Substitutions in a nanobody against a Sphingomonas stress-induced morphogen

Target, the stress-induced morphogen from Sphingomonas (possibly one domain of it): MAMTEADITAMIVAAIPDAVVHITDLAGDGDHYAATVTAESFRGQSRIAQQRRVYDALGGRMGGVLHALQLKTGVPTS

Starting nanobody (VHH): QVQLQESGGGLVEAGGSLRLSCLGSGLTSRILAYGWFRQAPGKEREFVASILERDGLINYADSVKGRFTISRDNAKNTVYLQMSSLKPEDTAVYYCAGVTDGLRKVWGQGTQVTVSS

Backbone model:
Amino acid sequence: MAMTEADITAMIVAAIPDAVVHITDLAGDGDHYAATVTAESFRGQSRIAQQRRVYDALGGRMGGVLHALQLKTGVPTS
Amino acid sequence: QVQLQESGGGLVEAGGSLRLSCLGSGLTSRILAYGWFRQAPGKEREFVASILERDGLINYADSVKGRFTISRDNAKNTVYLQMSSLKPEDTAVYYCAGVTDGLRKVWGQGTQVTVSS
Repeated sequence: MAMTEADITAMIVAAIPDAVVHITDLAGDGDHYAATVTAESFRGQSRIAQQRRVYDALGGRMGGVLHALQLKTGVPTS
Repeated sequence: QVQLQESGGGLVEAGGSLRLSCLGSGLTSRILAYGWFRQAPGKEREFVASILERDGLINYADSVKGRFTISRDNAKNTVYLQMSSLKPEDTAVYYCAGVTDGLRKVWGQGTQVTVSS
């Protein structure tokens, strides 16, 4: 496991600057995370497209050190 | 306070190259990740490239892959954007961004890049 909660958040925000990220280390093991990412720029995009943007922001690490990321995406509520 | 200052913008002919620099300064927080963004007139600011400080993980927007390179000089606390094969649609104000260890976003003032045909 190469990325901390802070690293994951930083890469997401660095690629999606309007993102609000909530992330939890599910087992306290630095290997399994749950994240909720909301961004206004997700508006009009499918959930699959939104999730792809987040996965892409992590530089393709999903098949490696981040394969256990539970991800929810959406637009901010008003 | 962490501050970011861009330099290296200017006018360049299509097909040309330009290197932007982003110098970080301040008394406090580590930057965990750096990013470059750009904003053309009448358009929303768009992501260009990012780099994770800890292990150098890099991400690029599809529109610049293969033409732009982000890099970091750890000794100089400086992030670069090497732009090549420039096109008129690359014309924009380019912004450096950083995400601190407190997870706050910090932006530079911007540097203008104009690509003439």

The site was a largely helical, alanine-rich surface of the target, running from Ala6 through Ala10, Met11, Val13, Ala14 and Ala15 to Pro17. Target Asp7 and the N-terminal loop lay at one end, and the stretch from Asp56 to Arg61 lay alongside. The nanobody covered this surface with all three CDRs and its framework residues Phe37, Phe47 and Trp107. Numbering is sequential along each chain and follows no antibody scheme.

Every structure and outcome here was computed, and none was measured. Each variant was made from the best design so far, called the reference, and compared with it.

R54S, in CDR2, scored about level with the starting design. Binder Arg54 had formed a salt bridge with target Asp7 and a hydrogen bond to the backbone of target Ala2. Serine gave up both but made its own hydrogen bond to Asp7, which suggested that a small polar group could stand in for the charge. Arginine was retained.

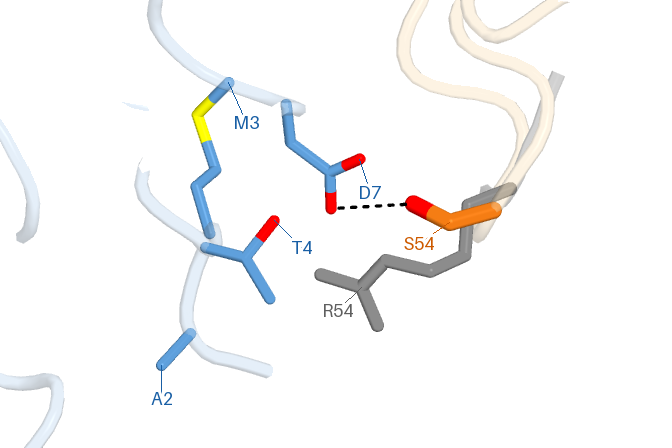
R54S beside target Ala2 and Asp7, with the old side chain in gray, the new one in orange and target residues in blue. Each close-up shows one of several predicted models, with close polar atoms joined by dashes; the text follows the consensus of the predictions, so the two can differ.

L103F, in CDR3, was predicted to strengthen binding. Leucine had rested on target Thr9, whereas phenylalanine spread across Ala6, Thr9 and Ala10, although binder Leu32 lost its contact with Ala6. Alanines leave a helix face fairly flat, and a broad ring probably covered it better. This variant became the reference.

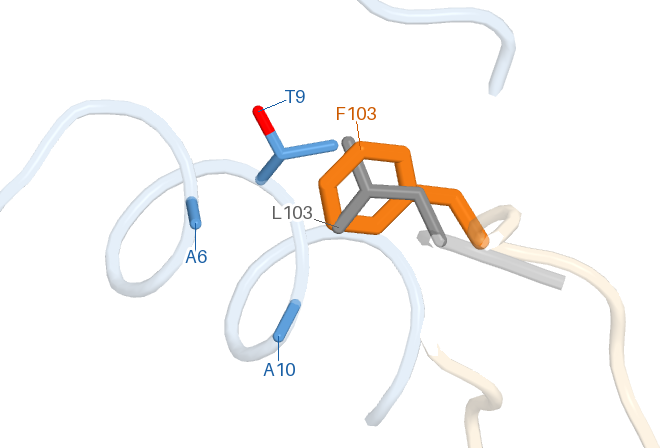
L103F with target Ala6, Thr9 and Ala10.

With R54G, computed binding went down sharply. No reliable bound arrangement emerged, so nothing could be compared with arginine's bonds to target Ala2 and Asp7. Since serine had been tolerated, lost charge alone was an unlikely cause. Glycine may have loosened CDR2, or left Asp7 without a polar side chain to pair with.

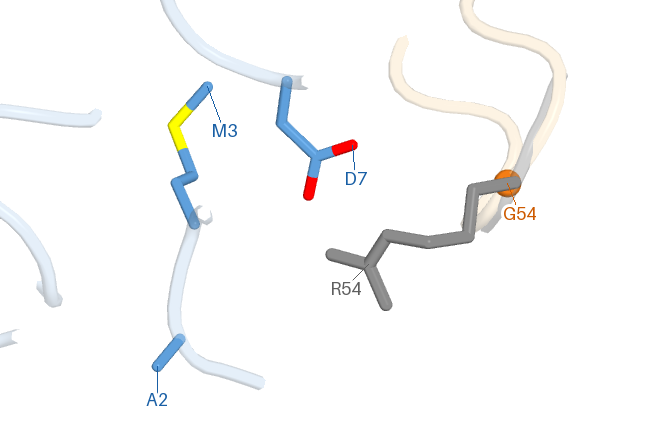
R54G near target Ala2, Met3 and Asp7.

The CDR3 substitution K105L scored above the reference and was carried forward. Lysine had lain against target Val13 and Pro17 and hydrogen-bonded to the Pro17 backbone. Leucine kept both nonpolar contacts without that bond, and binder Phe47 gained a contact with target Ala14. The patch seemed to favor hydrocarbon that could be buried without pulling a charge out of water.

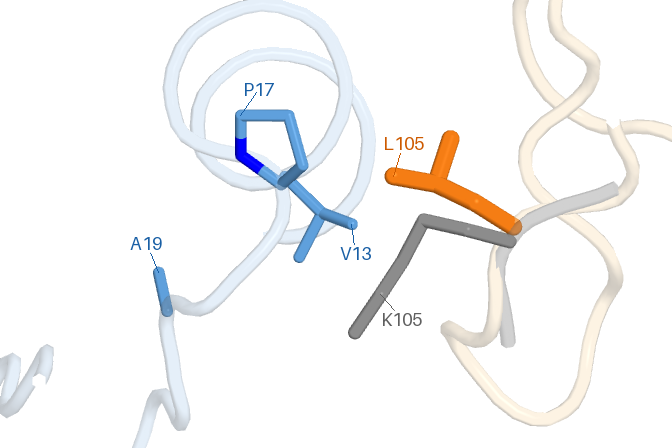
K105L alongside target Val13, Pro17 and Ala19.

Predicted binding was much weaker with the reversion F103L. In this reference the ring touched target Ala6 and Thr9, while leucine reached only Thr9. Binder Phe47 also lost target Ala14, and binder Asn59 no longer nestled against target Ala57. These distant losses suggested that the ring helped seat the whole nanobody. Phe103 stayed.

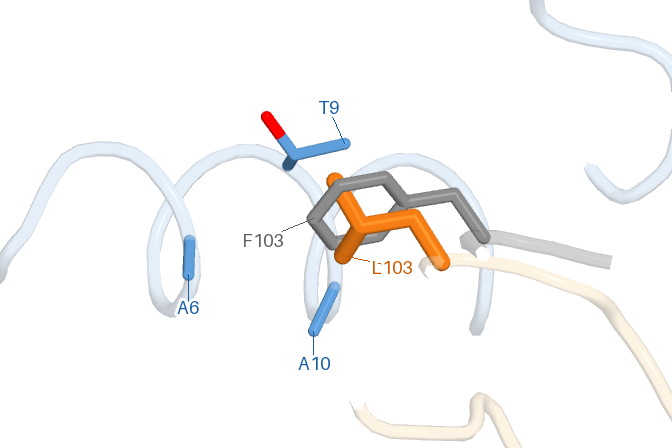
F103L beside target Ala6, Thr9 and Ala10.

N59I, in CDR2, was expected to enhance affinity. Asparagine had touched target Ala57 and hydrogen-bonded to the backbone of Asp56 and Ala57. Isoleucine exchanged those bonds for nonpolar contact with target Met11, Ala57 and Leu58. Surface hydrogen bonds compete with water, so covering these hydrophobic residues was plausibly worth more. The variant became the new reference.

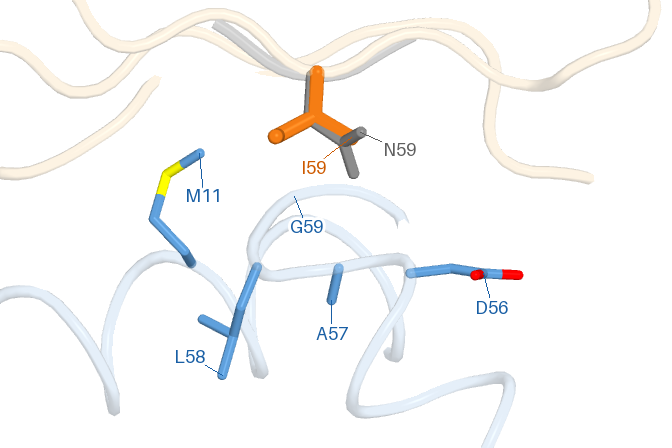
N59I among target Met11, Asp56, Ala57 and Leu58.

A33F, in CDR1, scored far below the reference. The binder's alanine had sat against target Ala10, and the ring went to Met11 and Ala14 instead. Binder Arg54 picked up target Thr4, but in the framework Phe37 lost target Ala15 and Pro17, and Phe47 lost target Ala14. Bulk at this close approach probably levered the framework away from the helix.

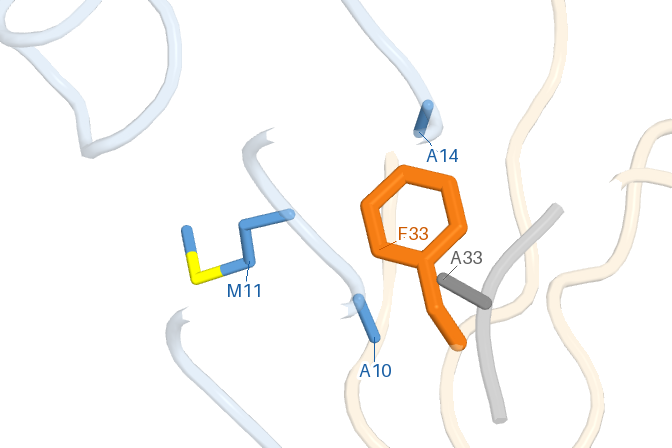
A33F with target Ala10, Met11 and Ala14.

L52T, in CDR2, was predicted to weaken binding greatly. Leucine had leaned on target Asp7 and Met11, and the threonine variant could not be placed on the target with confidence. A shorter, polar, beta-branched side chain may have been a poor neighbor for methionine, but there were no dependable contacts to test that idea.

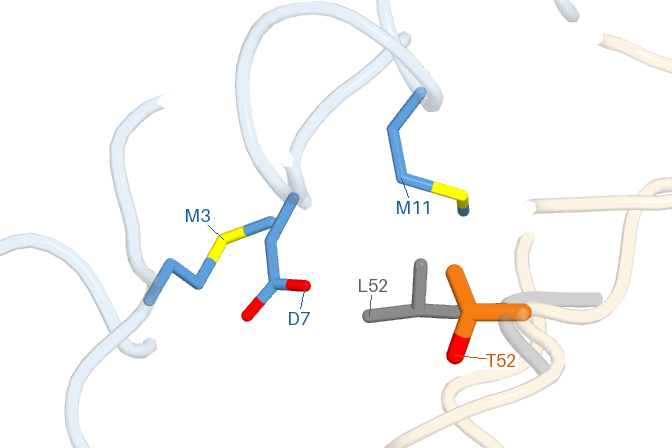
L52T laid onto the earlier design's pose, near target Met3, Asp7 and Met11.

Computed binding was essentially unchanged by L57F, also in CDR2. Leucine had contacted target Met3 and Met11. Phenylalanine kept Met11 and traded Met3 for target Leu58 and Arg61. The position apparently had room for a ring but drew no net benefit from one, and Leu57 remained in the reference.

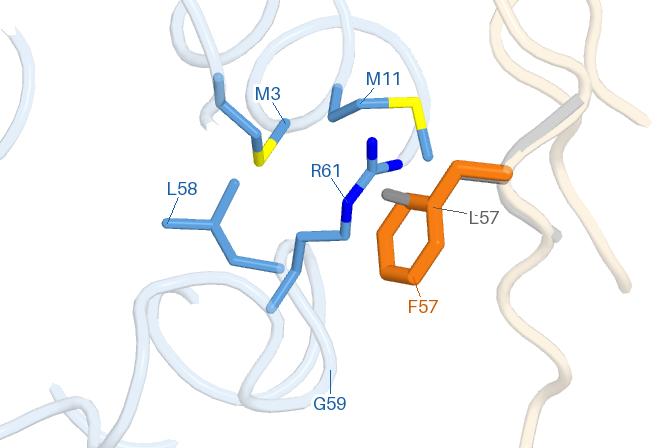
L57F among target Met3, Met11, Leu58 and Arg61.

F103L, repeated now that the binder carried Ile59, scored below the reference. Coverage of target Ala6, Thr9 and Ala10 shrank to Thr9 alone. This time binder Leu32 regained target Ala6, which may have helped make the loss smaller than before. The ring was favored in both backgrounds and was kept.

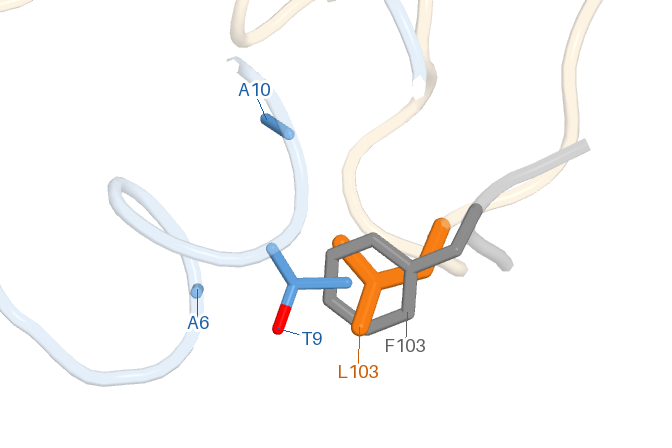
F103L facing target Ala6, Thr9 and Ala10.

D55E, in CDR2, left predicted binding about where it was. Binder Asp55 had formed a salt bridge with target Arg61 in the starting design, but in this reference it only grazed target Met1. The longer glutamate made fuller contact with Met1 while bringing its negative charge close to target Asp7. The two effects may have cancelled, and the substitution was not adopted.

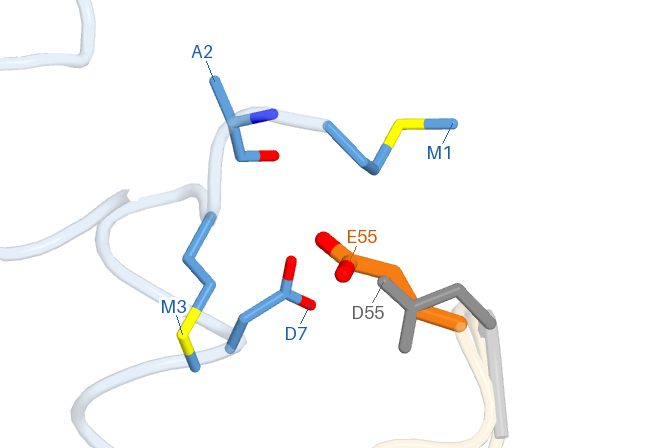
D55E near target Met1, Met3 and Asp7.

L105F was expected to reduce affinity. Phenylalanine retained leucine's contacts with target Val13 and Pro17 and extended to Ala14, while binder Phe47 lost its own contact with that alanine. The ring may have disturbed the seating of the framework, so that touching more of the target brought no advantage. The binder kept Leu105.

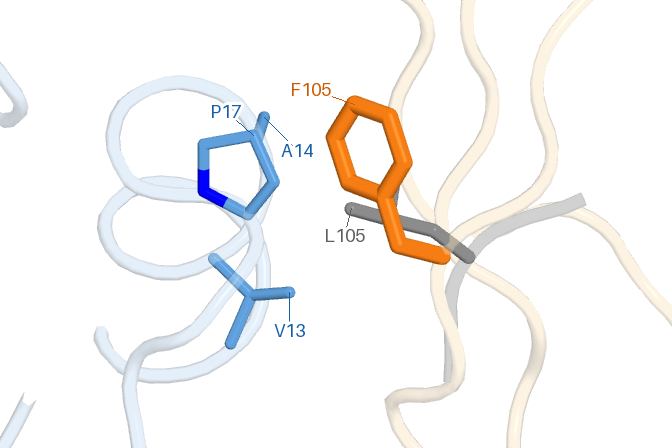
L105F beside target Val13, Ala14 and Pro17.

Computed binding went down steeply with S50F, in CDR2. Serine had only brushed target Met11 and Ala14, and phenylalanine pressed against both as well as Ala15. In exchange, binder Ala33 lost target Ala10, and binder Phe37 lost target Ala14 and Ala15. As with A33F, the space seemed too shallow to take a ring without displacing existing contacts.

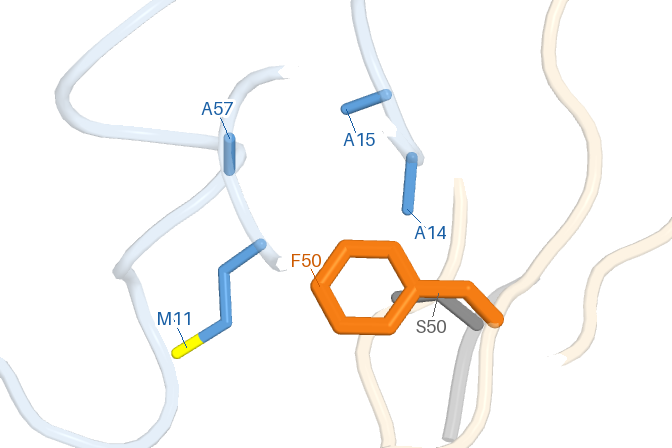
S50F with target Met11, Ala14 and Ala15.

The CDR1 variant L32Q scored far below the reference. Leucine had sat against target Ala10, whereas glutamine made only glancing contact with Ala6 and Ala10. Alanine methyl groups offer an amide no hydrogen-bonding partner, a likely source of the penalty, though the small change in contacts did not fully explain its size.

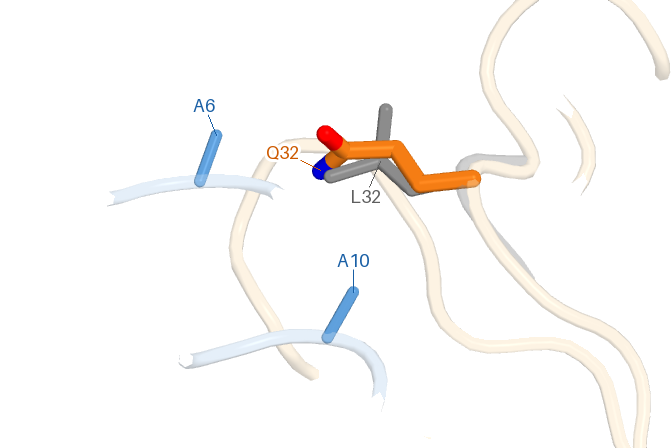
L32Q next to target Ala6 and Ala10.

With D55L, computed binding went up. Where aspartate had scarcely reached target Met1, leucine lay against both Met1 and Met3. Binder Arg54 lost some close packing with target Asp7, although their salt bridge persisted. Leucine probably suited the two methionines by adding nonpolar contact without the like charge that glutamate had brought near Asp7. This variant took over as the reference.

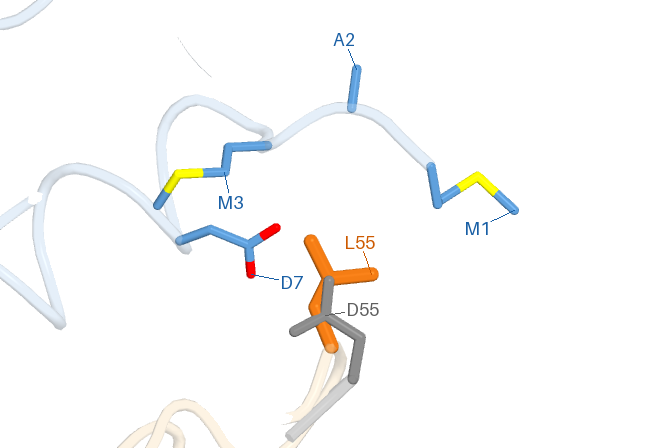
D55L alongside target Met1, Met3 and Asp7.

L55P made predicted binding much weaker. Leucine's contacts with target Met1 and Met3 vanished, and proline found no consistent partner. Binder Arg54 also lost its hydrogen bond to the target Ala2 backbone, and binder Phe47 lost target Ala14. Aspartate had been workable here with little contact, so proline's constrained backbone may also have distorted the CDR2 turn.

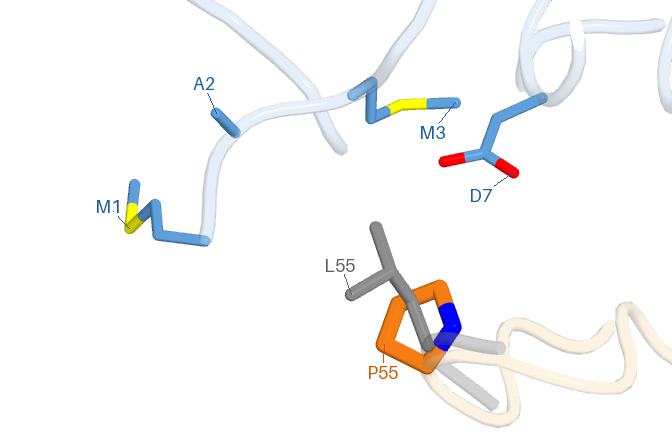
L55P near target Met1, Ala2 and Met3.

L52A was predicted to weaken binding. Alanine still touched target Met11 but no longer reached Asp7 as leucine had. The loss was milder than that of L52T on an earlier reference, so side-chain length alone did not seem to explain both. Leucine probably filled the space best, with threonine paying an extra cost for its polarity or branching.

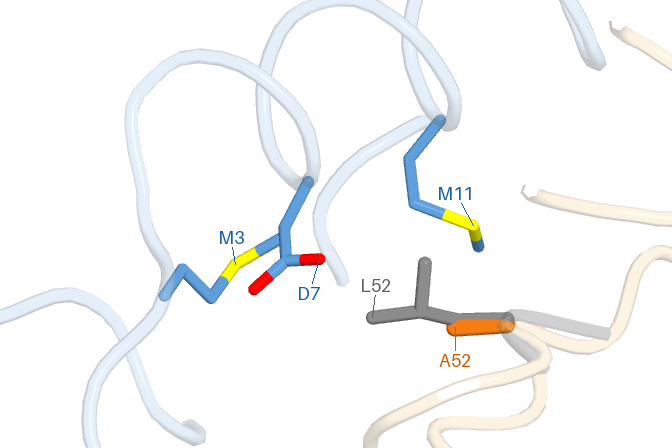
L52A with target Met3, Asp7 and Met11.

L57N scored about the same as the reference and was not carried forward. Leucine's contacts with target Met3 and Met11 faded to marginal ones with asparagine. Together with L57F, this suggested that binder position 57 contributed little despite lying in the interface.

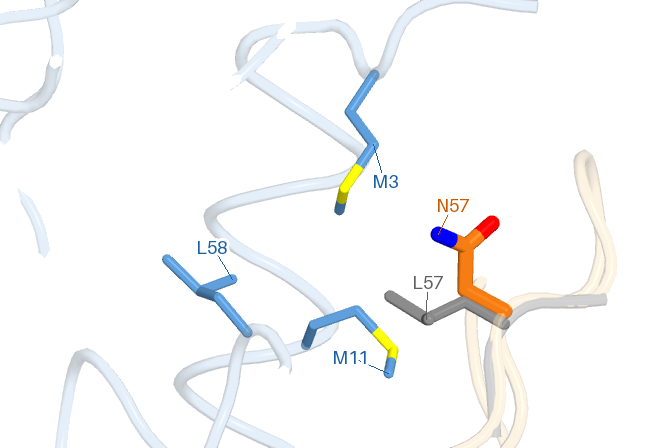
L57N beside target Met3, Met11 and Leu58.

The reversion I59N was expected to reduce affinity. In this reference isoleucine rested only on target Ala57. Asparagine instead hydrogen-bonded to the backbone of target Ala57 and Gly59, and binder Leu57 gained a contact with target Arg61. As in the forward substitution, nonpolar contact here appeared to outweigh backbone hydrogen bonds, and isoleucine stayed.

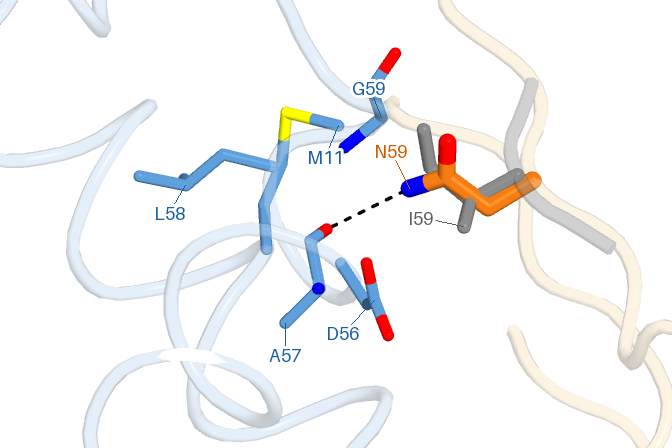
I59N among target Asp56, Ala57, Leu58 and Gly59.

The best design overall carried D55L, N59I, L103F and K105L. Its predicted binding was far stronger than that of the starting nanobody, and its interface was modelled with confidence.

Final nanobody: QVQLQESGGGLVEAGGSLRLSCLGSGLTSRILAYGWFRQAPGKEREFVASILERLGLIIYADSVKGRFTISRDNAKNTVYLQMSSLKPEDTAVYYCAGVTDGFRLVWGQGTQVTVSS

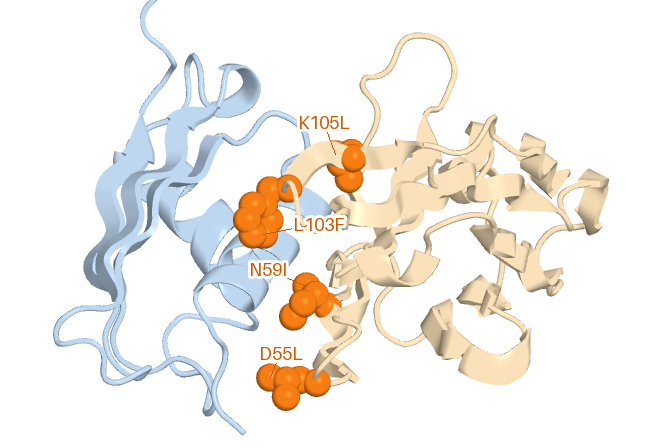
The whole final complex, with the target in pale blue, the binder in pale orange and side chains that differ from the start as orange spheres.

For this target, the predictions favored a close-fitting, mostly nonpolar binder surface. In CDR3 that meant an aromatic ring at 103 over target Ala6 and Thr9, and leucine, in preference to lysine or phenylalanine, at 105 against target Val13 and Pro17. In CDR2 it meant aliphatic side chains: leucine at 52 on target Asp7 and Met11, leucine at 55 on target Met1 and Met3, and isoleucine at 59 on target Ala57. In CDR1, leucine at 32 suited target Ala10. Binder position 54 accepted arginine or serine, each a polar partner for target Asp7, and position 57 tolerated both replacements tried. Binder Phe37, Phe47, Val99 and Trp107 covered the target from Ala10 to Pro17 but were never varied.

The predictions disfavored rings at the small binder positions 33 and 50, where new contacts came at the expense of framework packing. They also argued against polar replacements at 32 and 52, shortening the side chain at 52, and glycine at 54 or proline at 55 in the CDR2 turn.